User: My target is the C-terminal domain of glutathione S-transferase U28 from Arabidopsis thaliana: DPQSRATARFWADYADKTISFEGGRKIWGNKKGEEQEKGKKEFLESLKVLEAELGDKSYFGGETFGYVDITLVPFYSWFYALEKCGDFSVEAECPKIVAWGKRCVERNSVAATLPESEKVYQQVLKL

The starting minibinder is: SNEFIEEIFKMVLSSLREDPGLTREEKIEIIERVAVNFYGPERVEEVRELVKNLLPEEYEEALNQ

How does it sit?

Advisor: All structures and effects here are computed predictions, untested by experiment. On the binder's first helix, F4, M11 and L16 cover a largely nonpolar target surface including I70, V73, P74, W78 and L114. On its second, E26, E29 and R33 form salt bridges with the target's R5, R9, D13 and D16, while binder F38 rests against target P74, F75 and W78. Each design is compared with the template, the best design so far.

User: What does M11→F do in the first helix?

Advisor: It is predicted to improve binding. Phenylalanine keeps methionine's contacts with target V73, P74 and L114 and adds F65, so the ring probably fills this hydrophobic patch better. F11 enters the template.

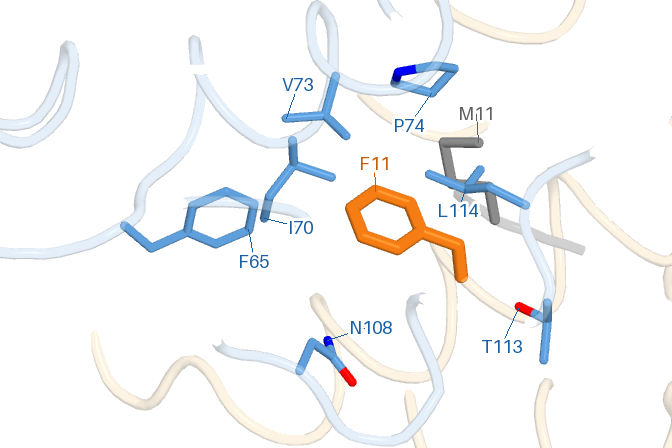
M11→F, with the old side chain gray, the new orange, and target residues including F65, V73 and L114 blue. Here and below, any dashes link polar atoms that lie close in one sampled model; only those that persist from model to model count as bonds in the text.

User: And S15→Q, one turn along?

Advisor: Predicted affinity decreases sharply. Glutamine still meets target I70, reaches F65 and hydrogen-bonds to S109, but binder E3 and F4 lose contacts. The longer side chain may displace the helix.

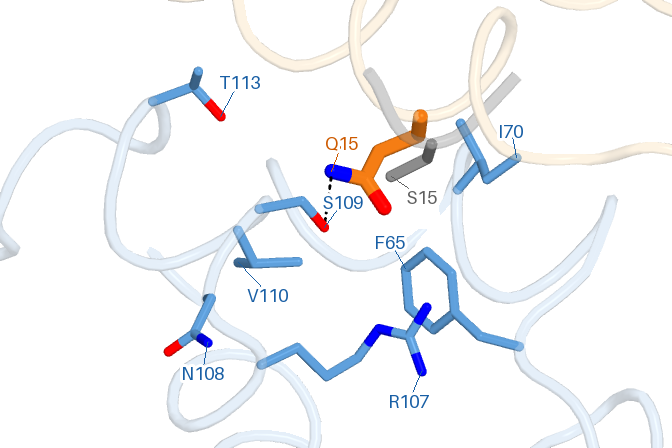
S15→Q near target F65, I70 and S109.

User: What about E7→Q?

Advisor: This swap is expected to reduce affinity. Both side chains touch target P115, so their direct contacts don't explain it. Glutamate's charge may matter, given its salt bridge to target K119 in the starting design.

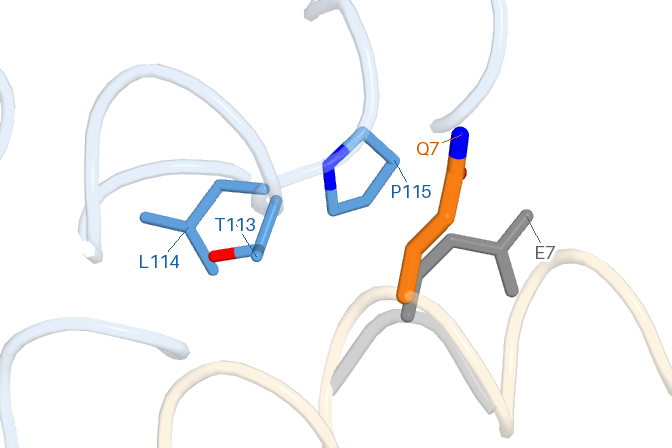
E7→Q beside target T113, L114 and P115.

User: V34→F/N37→D, on the second helix?

Advisor: The pair is predicted to be very harmful, and no reliable pose emerges. In the template, V34 grazes target T71 and N37 hydrogen-bonds to target D16. Crowding and charge repulsion could both contribute.

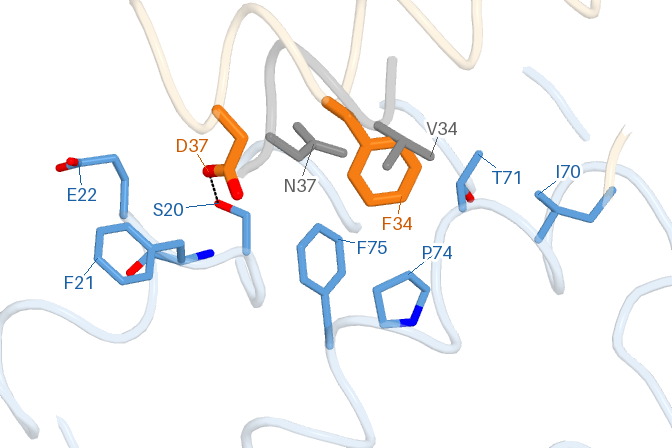
V34→F/N37→D near target F21, T71 and F75.

User: How does E7→S fare?

Advisor: It is inferior by the score. Serine still touches target P115, but binder F4 and I8 leave target W78. Like glutamine, it removes a possibly useful charge.

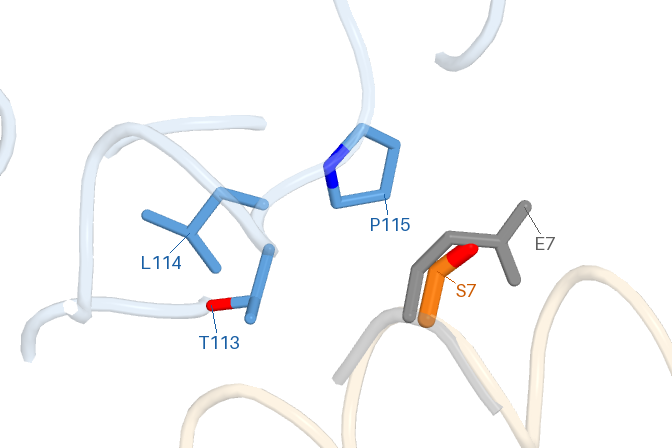
E7→S beside target L114 and P115.

User: And N37→D alone?

Advisor: Predicted affinity decreases, though less than with the pair. Packing against target D16 and F75 persists, but the hydrogen bond to D16 gives way to two neighbouring negative charges, which presumably repel.

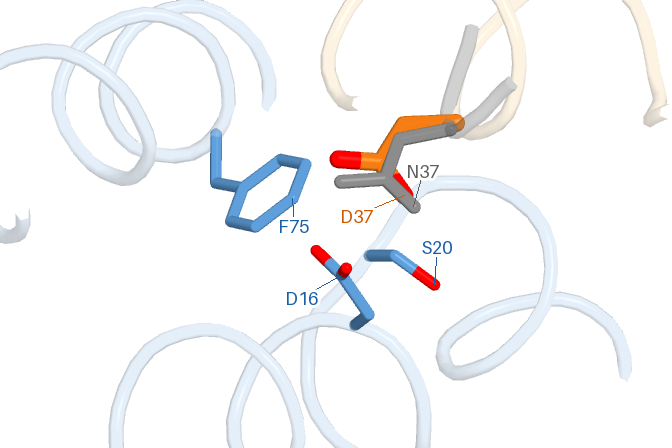
N37→D with target D16, S20 and F75.

User: What happens with E29→D/I30→N?

Advisor: This design is predicted to impair binding severely and cannot be placed with confidence. Binder E29 normally pairs with target R9 and hydrogen-bonds to Y67, while binder I30 covers target Y67, I70 and T71. Shorter reach, lost hydrophobicity or both may be responsible.

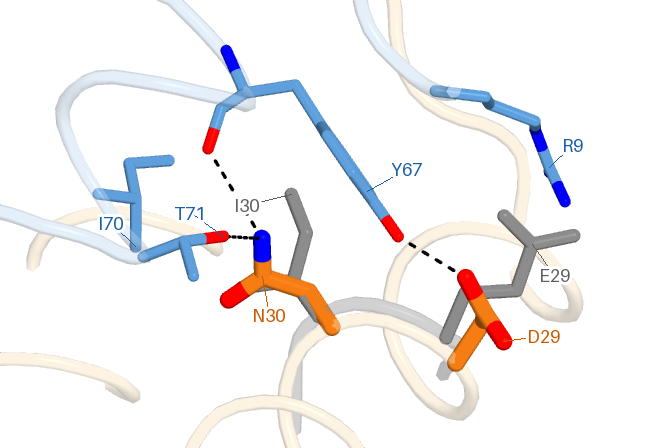
E29→D/I30→N near target R9, Y67 and I70.

User: F11→M/E26→K?

Advisor: That is far inferior by the score. Returning to methionine gives up target F65. On the second helix, lysine loses glutamate's salt bridge to target R5 and sits near the positive R9, probably adding to the cost.

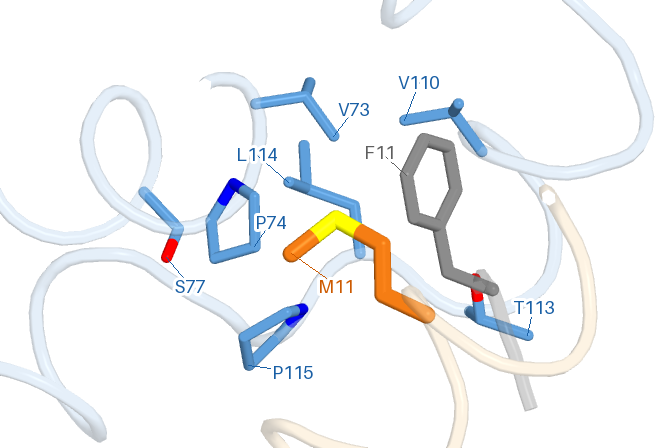
F11→M among target V73, P74 and L114.

User: How about S15→F/D19→I, in the first helix and the following loop?

Advisor: Together they are expected to reduce affinity. F15 trades target I70 for F65, R107 and N108, while binder I19 settles against target F65 and I70, which aspartate only skims. Binder I8 loses target P74 and W78, so the added bulk may shift the helix, though neither swap can be singled out.

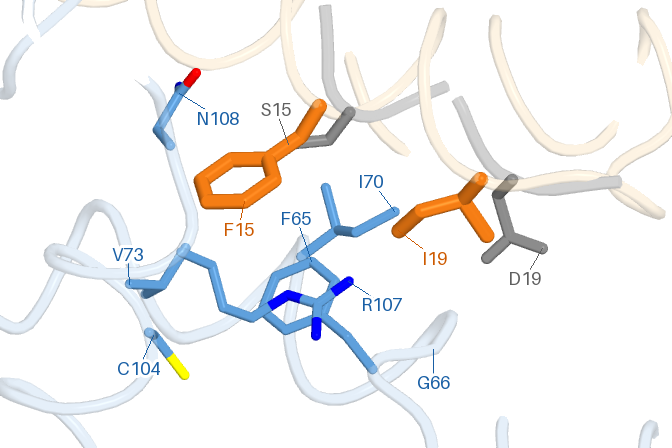
S15→F/D19→I near target F65, I70 and N108.

User: And L16→E?

Advisor: Predicted affinity decreases steeply. Leucine lies against target I70, whereas glutamate finds no lasting partner. A carboxylate is probably a poor match for that nonpolar surface.

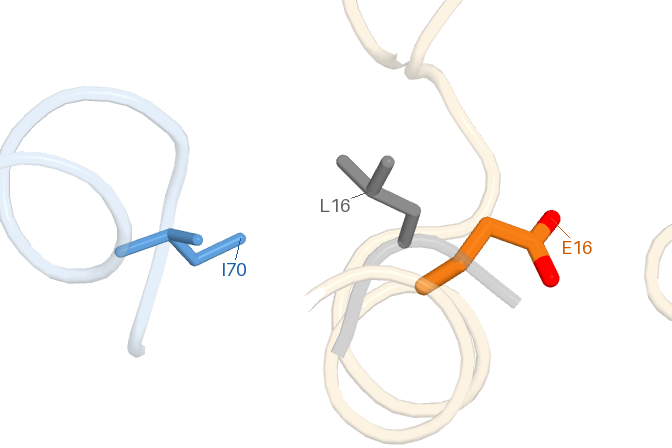
L16→E beside target I70.

User: What does E3→N/F11→K give?

Advisor: It is predicted to be very harmful, leaving no dependable pose. Template E3 touches target Q123, and template F11 occupies the hydrophobic patch. Burying lysine's charge there is a plausible cause, but the two effects aren't separated.

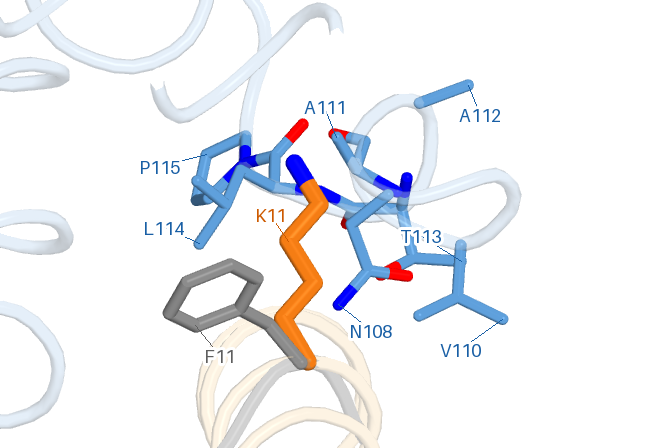
F11→K laid onto the earlier pose, near target V110, T113 and L114.

User: E18→H, at the end of the first helix?

Advisor: It is predicted to impair binding. Glutamate only brushes target N108, and histidine is similarly loose against R107 and A111. These marginal contacts explain little, although binder F11 also loses target F65.

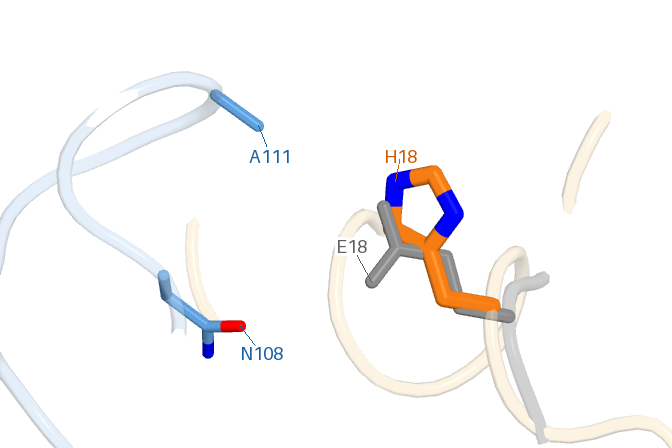
E18→H near target N108 and A111.

User: What about L22→I in the loop?

Advisor: This design is inferior by the score. Leucine rests on target Y67, which isoleucine hardly reaches. Both are hydrophobic and equal in size, so branching closer to the backbone probably spoils the fit.

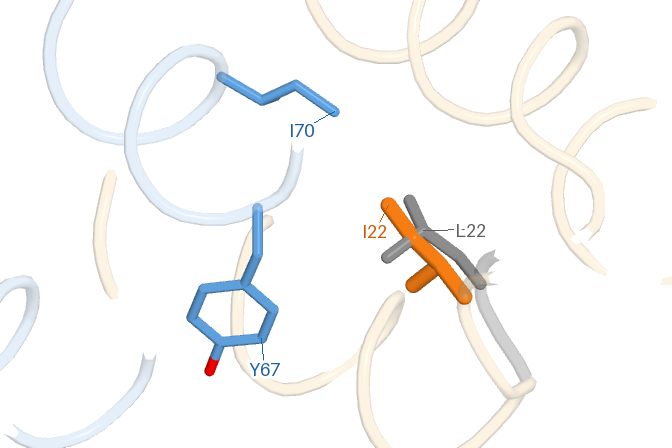
L22→I beside target Y67 and I70.

User: And E29→W?

Advisor: It is expected to reduce affinity greatly, and its placement is uncertain. Tryptophan cannot reproduce glutamate's salt bridge with target R9 and may also disrupt the hydrogen bond to Y67.

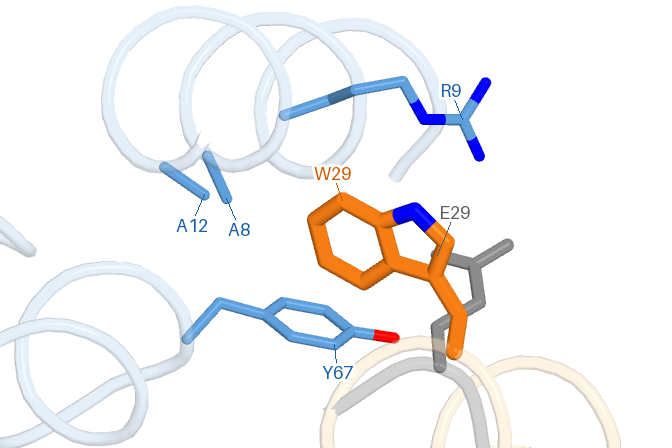
E29→W near target R9, A12 and Y67.

User: E3→H, near the binder's N-terminus?

Advisor: Predicted affinity decreases. Glutamate touches target Q123, while histidine holds no stable contact. Binder F4 also loses target K119, suggesting that this end of the helix loosens.

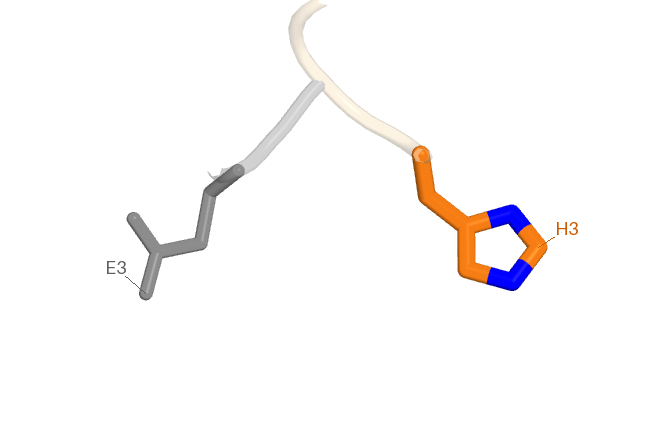
E3→H with the old binder laid onto the new pose and no target residue close enough to draw.

User: How does F38→M fare on the second helix?

Advisor: It is expected to enhance affinity. Methionine keeps the ring's target partners, P74, F75 and W78, and binder V34 now nestles against target T71 and P74. A flexible side chain may let the helix seat more closely. M38 joins F11 in the template.

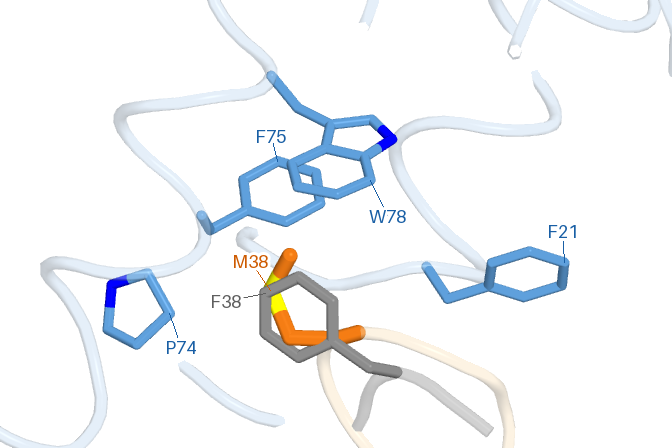
F38→M among target P74, F75 and W78.

User: And D19→T/V36→S?

Advisor: The pair is predicted to be helpful. In the loop, threonine rests against target I70, which aspartate only grazes, while binder position 36 has no persistent contact either way. A neutral, methyl-bearing side chain plausibly suits target I70, but neither swap is isolated. Both enter the template.

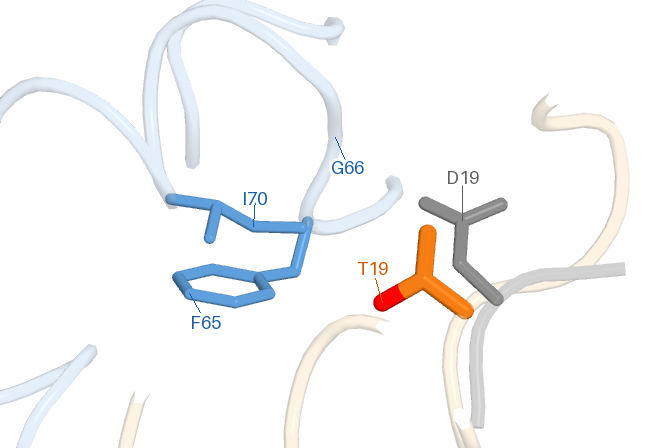
D19→T near target F65, G66 and I70.

User: What does E7→Q do on this template?

Advisor: It is again predicted to be harmful. Contact with target P115 remains, so packing offers no clear explanation, but the repeat fits a preference for negative charge here.

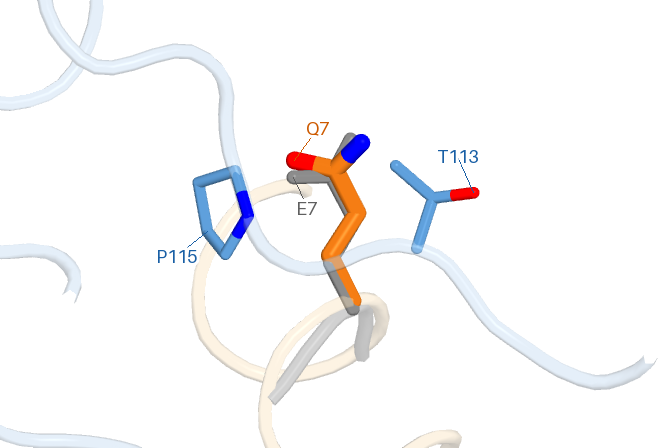
E7→Q beside target T113 and P115.

User: F11→V?

Advisor: It is predicted to impair binding. Valine keeps target L114 but exchanges V73 for V110 and T113, and binder V34 loses target T71 and P74. Valine seems too small to fill the patch.

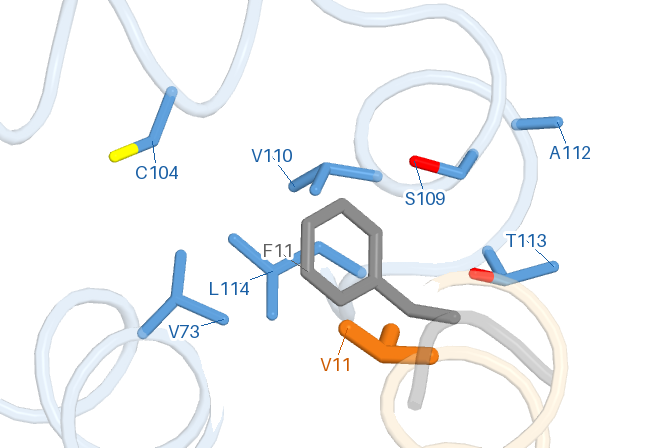
F11→V among target V73, V110 and L114.

User: Which design is best overall?

Advisor: The one carrying M11→F/D19→T/V36→S/F38→M, which is far superior to the start by the score and has a confidently predicted interface: SNEFIEEIFKFVLSSLRETPGLTREEKIEIIERVASNMYGPERVEEVRELVKNLLPEEYEEALNQ

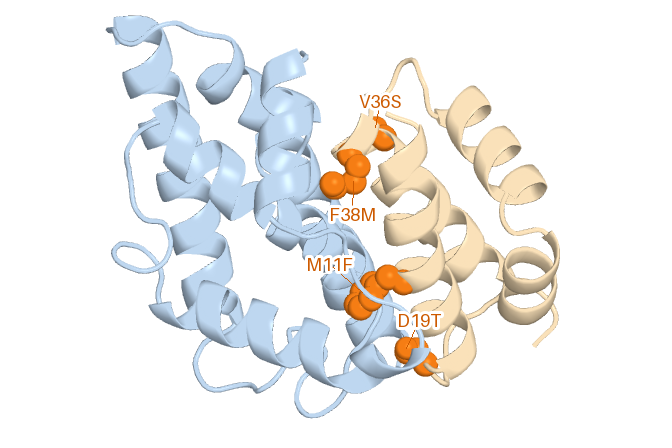
The final complex, with the target pale blue, the binder pale orange and side chains changed from the start as orange spheres.

User: What does this target want from a binder?

Advisor: The predictions favor well-fitted hydrophobic packing bordered by matching charges. For the nonpolar surface, they prefer phenylalanine at binder position 11, against target V73 and L114, and flexible methionine at 38, against target P74, F75 and W78. Binder L16, L22 and I30 cover target Y67 and I70, alongside a small S15 and T19, whose predicted benefit is seen only together with S36.

On the polar side, they favor binder glutamates at 26 and 29 facing target R5 and R9, and a neutral hydrogen-bonding amide at 37 beside target D16. Binder E3, E7 and E18 are also worth keeping. Binder F4 and R33 make extensive contacts, but no design varies them.

The predictions argue against charges on the hydrophobic surface, like charges near target R9 or D16, and extra bulk at binder position 15, where new local contacts come with losses further along the helix.